# A minibinder against a bacterial ferredoxin

The binder covered a mostly helical surface of its target, a bacterial ferredoxin. At one end, a serine and an arginine lay near the start of a helix. The middle offered methionines and small side chains, and beyond them ran a stretch rich in charged residues.

Target sequence: MNHQATHTASRSLQACIQMCQDCHTTCLQTLSYCLTQGGEHTEKGHLTTLQDCADICQTSADFMLRESHLHQHTCQACAEICLHCAEHCSKMNDETMQRCADVCRQCAESCREMASMHH

Starting binder, 93 residues: NEEKELKEILDEKLDKSAEELKKARKGADDEYVGEELAPFALFRFAFGAEKLFPEEEANKLIDKFEELLSEVPEKKVSVKKIKKLIAEALGLD

Modelled complex:
């Protein structure tokens, strides 16, 4: 059996990995932004939500990069946490938070579909 | 016809996502919406093609769509443009 011919990740898996990596980056950059703004941007629940989203996005991307047979579980968690993060960010009236919400929402949608593909 | 089926699915999902994004971000214009949705459109195209076509054919279609997306100037990626590129990748008029 030629493992090289069969071990290329599917195109949808590769795209989902990239979206998770982009969301991870965005959440960390947004966390840094929030720390410079102070006020409501530094509310503990908000900051921990951004941290949680960044962590799960990286973890989900890592599982998919390794083609772990468990990746649908991390994708499901990623979808839920990213949606929660998007809701948190969308309540704040500034462009940086709205952009983060947009990225998180799209990542959540792709992860939800990826998590359900084997059912 | 699998090409037409995929086109319909992708158009519907793209329109729904665009509607949701415009609701969430008041004042978003079509090009902002298209730029935000382009990576998602690639994911959905790949996901759908992999379900509807054999692997070799799906990969060729996905490569074509990705190539077409990469040739669009950054400021010209609208939802309407994405829909045209989907049709072109699928060989539809």
């Amino acid at each position: 059996m030629n493992h090289q011919a069969t071990h290329t990740a599917s195109r949808s898996l590769q795209a989902c990995i990239q979206m998770c990596q982009d969301c991870h980056t965005t959440c960390l950059q947004t966390l840094s932004y929030c720390l410079t703004q102070g006020g409501e941007h530094t509310e503990k629940g908000h900051l921990t939500t951004l941290q949680d989203c960044a962590d799960i996005c990286q973890t989900s991307a890592d599982f998919m990069l390794r083609e772990s047979h468990l990746h649908q579980h991390t994708c499901q968690a990623c979808a839920e946490i990213c949606l929660h993060c998007a809701e948190h960010c969308s309540k704040m009236n500034d462009e940086t938070m709205q952009r983060c919400a947009d990225v998180c929402r799209q990542c959540a949608e792709s992860c939800r579909e990826m998590a359900s593909m084997h059912h | 016809n699998e090409e037409k089926e995929l086109k319909e699915i992708l158009d519907e999902k793209l329109d729904k996502s665009a509607e949701e994004l415009k609701k969430a971000r008041k004042g978003a214009d079509d090009e902002y919406v298209g730029e935000e949705l382009a990576p998602f459109a690639l994911f959905r195209f790949a996901f759908g093609a992999e379900k509807l076509f054999p692997e070799e054919e799906a990969n060729k279609l996905i490569d074509k769509f990705e190539e077409l997306l990469s040739e669009v100037p950054e400021k010209k990626v609208s939802v309407k443009k994405i829909k045209k590129l989907i049709a072109e990748a699928l060989g539809l008029d």

All structures and outcomes here came from computational prediction, and no binding was measured experimentally.

Initially, the binder's second helix laid F40, F43, A46 and F47 against the target and presented E50 to target R11 and S12. Its third helix also met R11, while its first helix and the following loop lay near target D102. Each variant carried one substitution in the binder and was compared with the reference, the best design up to that point.

## 1. F43→L

F43→L was far inferior to the starting design by the score. In the binder's second helix, F43 had rested against target S12, A15, C16, S110, E113 and M114. With leucine, the complex could not be placed reliably. A smaller, branched side chain probably could not fill the space occupied by the flat ring.

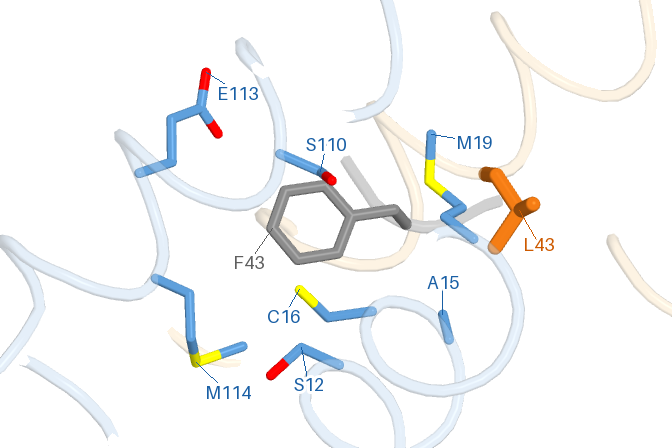
F43→L overlaid on the earlier pose near target S12, A15, C16 and M114, with the old side chain gray, the new one orange and target residues blue. These views use one predicted model apiece and draw its polar contacts as dashes; the text goes by what most predictions agree on, which may be fewer bonds.

## 2. R44→L

R44→L proved superior by the score and became the reference. This second-helix arginine had formed a salt bridge with target E113, whereas leucine made no lasting target contact. Elsewhere, binder S17 gained a hydrogen bond to target E109, and binder E50 settled against target R11. The exposed salt bridge was evidently dispensable, and leucine may have helped indirectly by steadying the binder's helices.

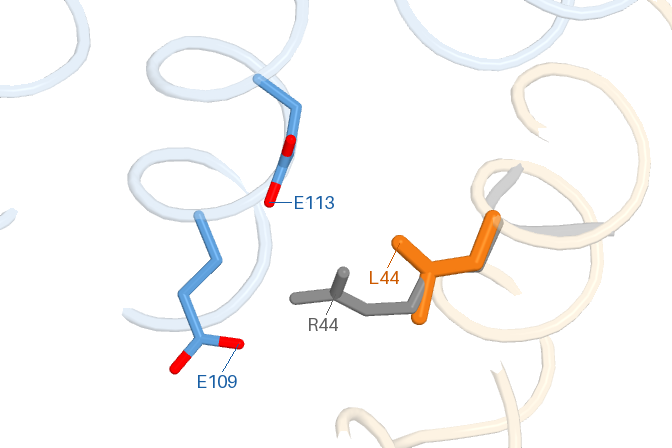
R44→L beside target E109 and E113.

## 3. E50→Q

By the score, E50→Q was far inferior. E50, also in the second helix, had hydrogen-bonded to the backbone of target R11 and S12 and to the S12 side chain. The glutamine variant had no dependable binding arrangement. Backbone NH groups at the start of a helix suit a negatively charged acceptor, so a neutral amide was probably a poor replacement despite its similar size.

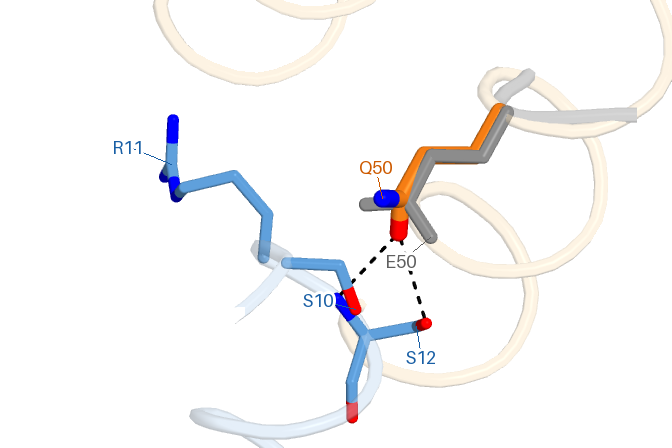
E50→Q with target S10, R11 and S12.

## 4. A46→L

A46→L gave a greatly inferior score. The alanine, one helical turn from E50, had nestled against target R11 and S12, and leucine left the binder's placement uncertain. The likely cause was crowding, since a close approach that accommodates a methyl group may have no room for three more carbons.

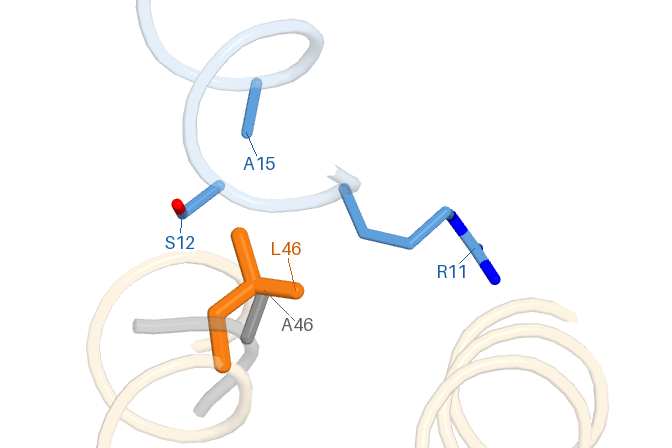
A46→L superimposed on the earlier pose, near target R11, S12 and A15.

## 5. E50→D

The score ranked E50→D as far inferior. Aspartate kept the hydrogen bonds to target S12 but lost both the bond to the R11 backbone and the packing against R11. Farther away, binder S17 lost its bond to target E109, and the backbone of binder E36 gained one to target Q106. With the charge preserved, the loss suggested that glutamate's extra reach mattered too.

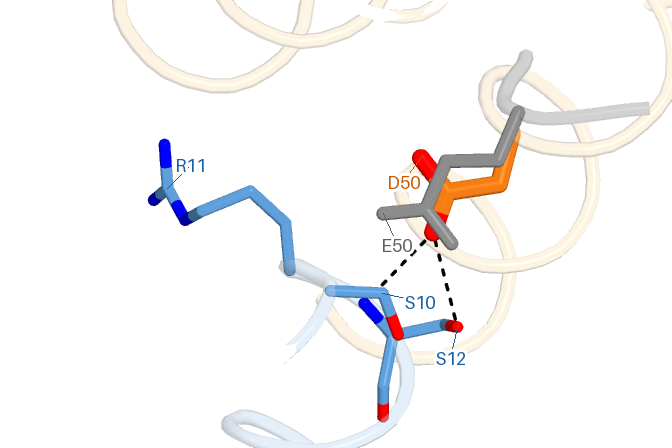
E50→D alongside target S10, R11 and S12.

## 6. E50→W

With E50→W, the design was far inferior by the score. Glutamate's hydrogen bonds to target R11 and S12 gave way to a prediction with no trustworthy interface. Tryptophan is bulky and lacks an oxygen to accept these bonds, so it probably suited neither the space nor its chemistry.

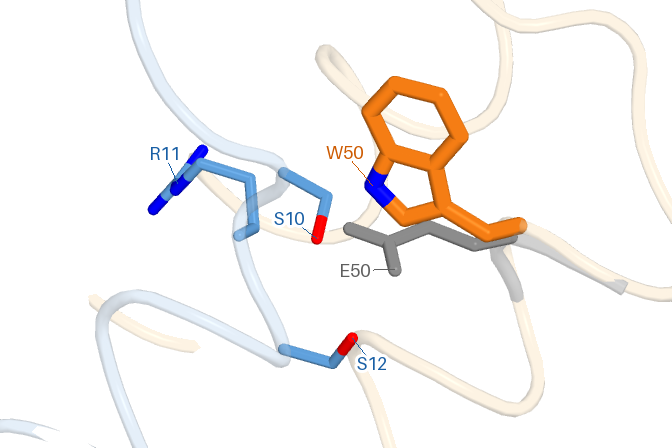
E50→W laid onto the earlier pose at target S10, R11 and S12.

## 7. A24→Q

A24→Q was about level with the reference by the score and was not kept. The alanine, in the binder's first helix, had only grazed target Q98 and R105. Glutamine leaned on R105, but added contact with a flexible surface side chain apparently brought little benefit.

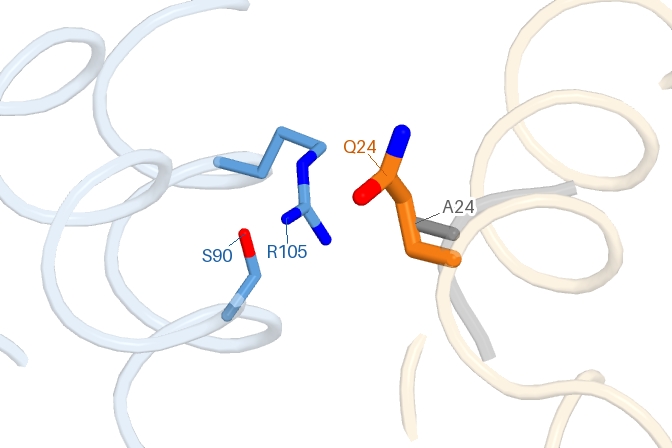
A24→Q near target S90 and R105.

## 8. E50→K

E50→K came out far inferior by the score. Where glutamate had bonded to target R11 and S12, lysine yielded no credible arrangement of the two proteins. It put a positive hydrogen-bond donor where an acceptor had been, and repulsion from R11 may have added to the mismatch.

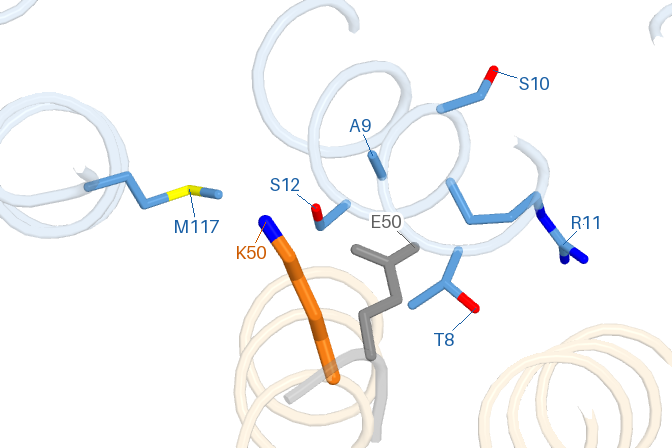
E50→K with target residues T8 to S12 and M117.

## 9. F43→W

The score for F43→W was far inferior to that of the reference. Tryptophan kept most of phenylalanine's neighbours but touched target M19 in place of M114. Binder K13 switched its salt bridge from target E113 to E109, and binder S17 and Y32 lost hydrogen bonds to target E109 and D102, respectively. The larger ring system probably sat differently and shifted the wider interface.

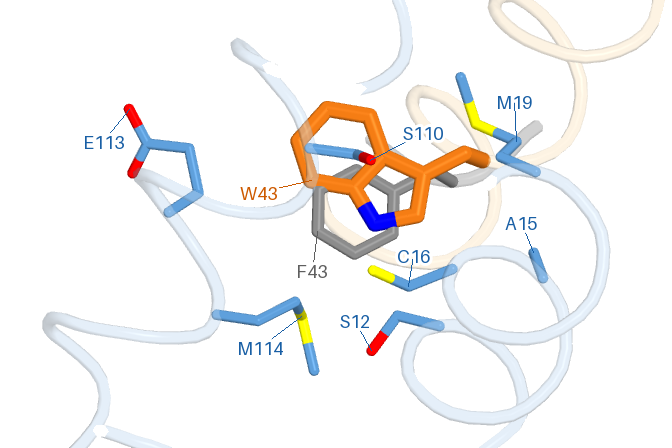
F43→W among target S12, A15, C16, M19, S110, E113 and M114.

## 10. F40→Y

F40→Y left the score essentially unchanged, and phenylalanine was retained. Both rings, at this position in the second helix, lay against target M19, E109 and S110. The added hydroxyl seemed to be accommodated without finding a useful partner on the target.

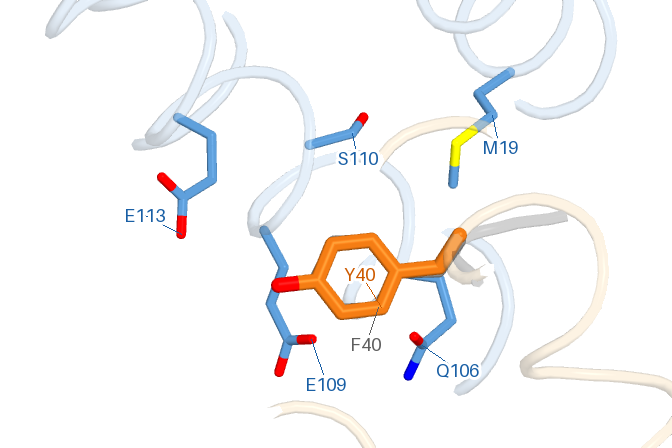
F40→Y next to target M19, Q106, E109 and S110.

## 11. D63→H

D63→H made the design far inferior by the score. From the binder's third helix, aspartate had formed a salt bridge with target R11. Histidine scarcely reached that arginine, and binder E50 stopped packing against it as well. A largely neutral ring presumably could not hold R11 in place as the acid had.

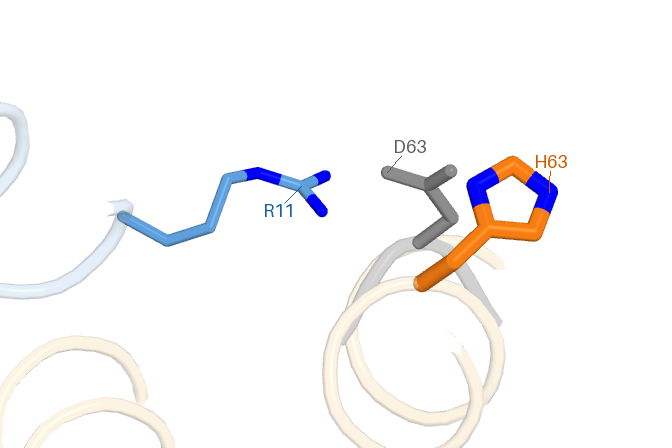
D63→H opposite target R11.

## 12. E36→F

By the score, E36→F was superior, and it joined R44→L in the reference. The glutamate, in the loop before the binder's second helix, had pressed against target D102, another acid. Phenylalanine spread over target R99, D102, V103 and Q106, and its backbone hydrogen-bonded to Q106. Relief of charge repulsion and broader packing probably both helped, although neighbouring contacts also shifted and the variant could not separate these effects.

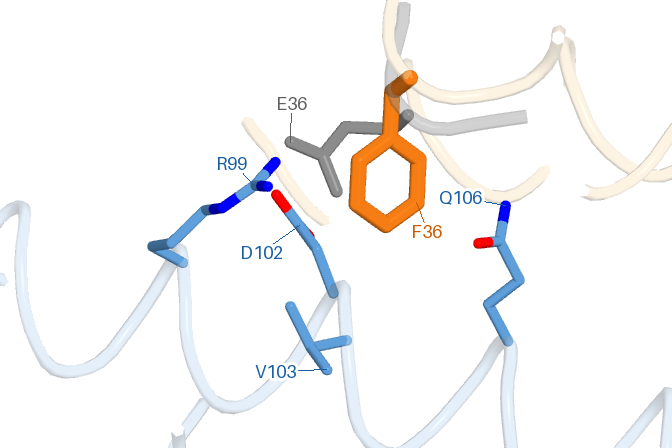
E36→F with target R99, D102, V103 and Q106.

## 13. E66→Q

The score barely distinguished E66→Q from the reference, so glutamate stayed. At this third-helix position, a salt bridge with target R11 became a hydrogen bond to the same residue. A neutral partner seemed sufficient here, perhaps because binder D63 still supplied a negative charge.

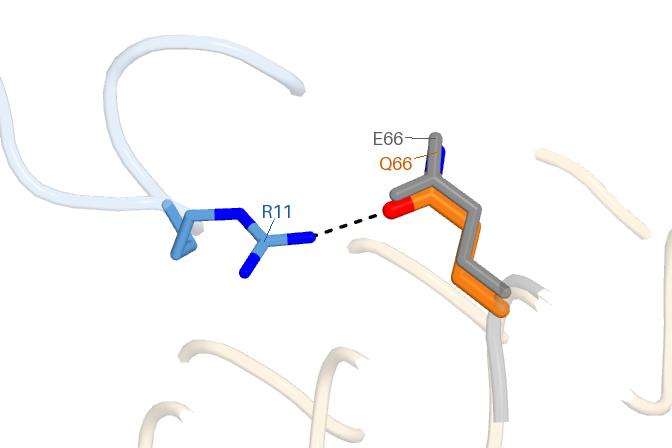
E66→Q facing target R11.

## 14. E50→L

E50→L was inferior by a wide margin in the score. Leucine only brushed target S10, R11 and S12, making none of glutamate's hydrogen bonds. A hydrocarbon side chain probably left these polar groups without a partner, in keeping with the other substitutions at this position.

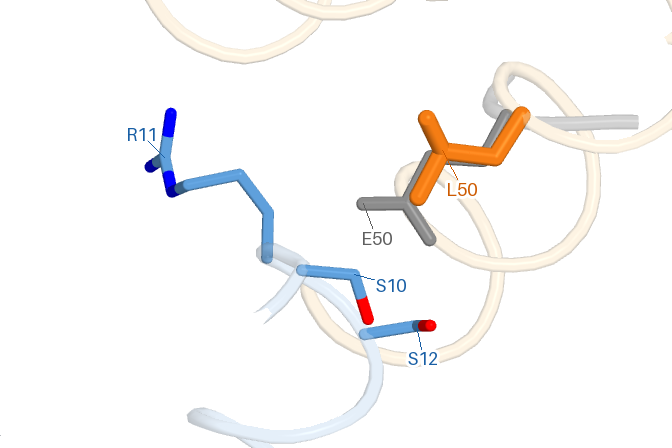
E50→L close to target S10, R11 and S12.

## 15. F43→Q

Judged by the score, F43→Q was far inferior. Glutamine hydrogen-bonded to both the backbone and side chain of target S110, but gave up phenylalanine's contacts with target C16, E113 and M114. New polar bonds apparently could not repay the lost packing. Together with leucine and tryptophan, this pointed to a site selective for shape.

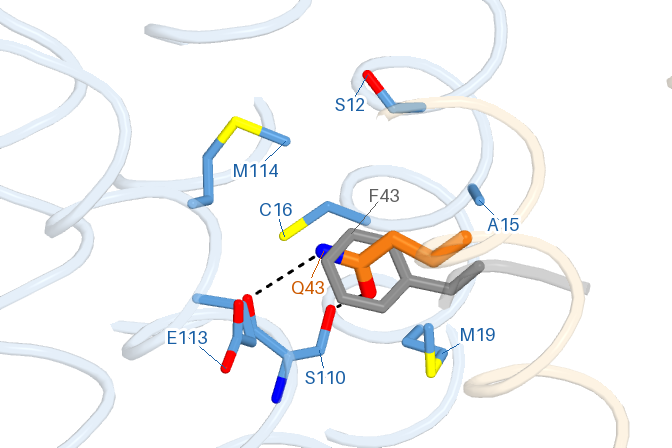
F43→Q amid target S12, A15, C16, M19, S110, E113 and M114.

## 16. L37→E

L37→E was superior by the score and was carried forward. In the binder's loop, leucine had made only glancing contact with target Q106. Glutamate lay along target M19, V103 and Q106, with a hydrogen bond from its backbone to Q106. Binder K13 and S17 gained interactions with target E109, while binder Y32 lost its hydrogen bonds to target R99 and D102. A reseated loop may have outweighed glutamate's approach to the like-charged target D22, but the contacts did not explain why an acid would suit this spot.

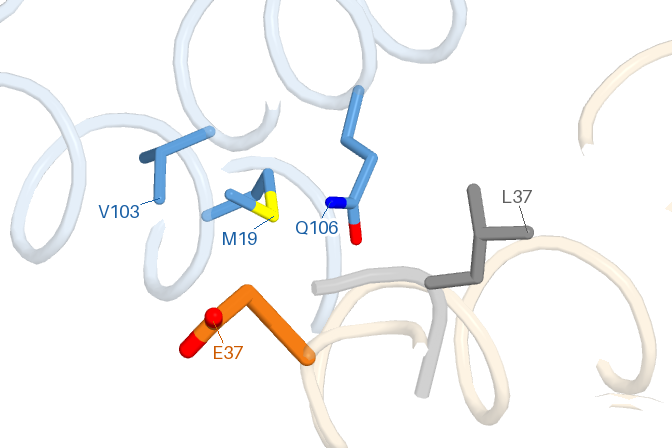
L37→E near target M19, V103 and Q106, with the previous binder laid onto the new pose.

## The resulting design

The best design combined R44→L, E36→F and L37→E. It was far superior to the start by the score, and its interface was predicted with confidence.

Final binder: NEEKELKEILDEKLDKSAEELKKARKGADDEYVGEFEAPFALFLFAFGAEKLFPEEEANKLIDKFEELLSEVPEKKVSVKKIKKLIAEALGLD

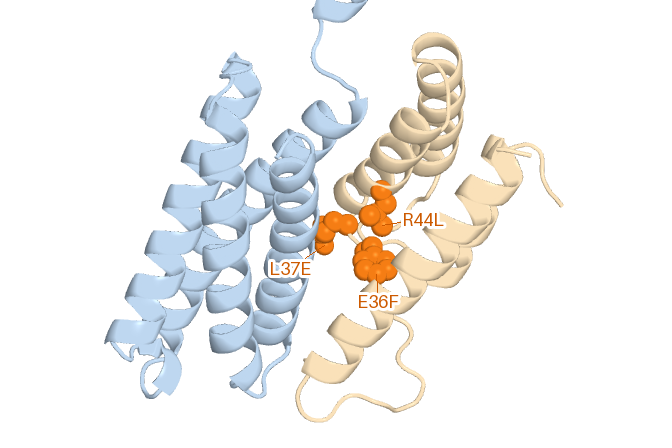
The final complex, with the target pale blue, the binder pale orange and the side chains that differ from the start shown as orange spheres.

## What the predictions favored

The predictions favored phenylalanine at binder position 43, fitted among target S12, A15, C16, S110, E113 and M114. Smaller, larger and polar replacements all fared much worse. Around target R11 and S12, they favored glutamate at binder position 50 for its charge and reach, a small residue at 46, and aspartate at 63 to pair with R11. Binder F47 also covered target S12, E113 and M117, but was never varied.

Other binder positions were more forgiving: 40 accepted either phenylalanine or tyrosine, 24 alanine or glutamine, and 66 glutamate or glutamine. The gains came from leucine at 44, despite a lost salt bridge, and from phenylalanine at 36 and glutamate at 37, which lay against the target around Q106.

For predicted binding, the things to avoid were reshaping the ring at 43, adding bulk at 46, replacing the glutamate at 50, removing the charge at 63 and, probably, pressing an acid at 36 against target D102.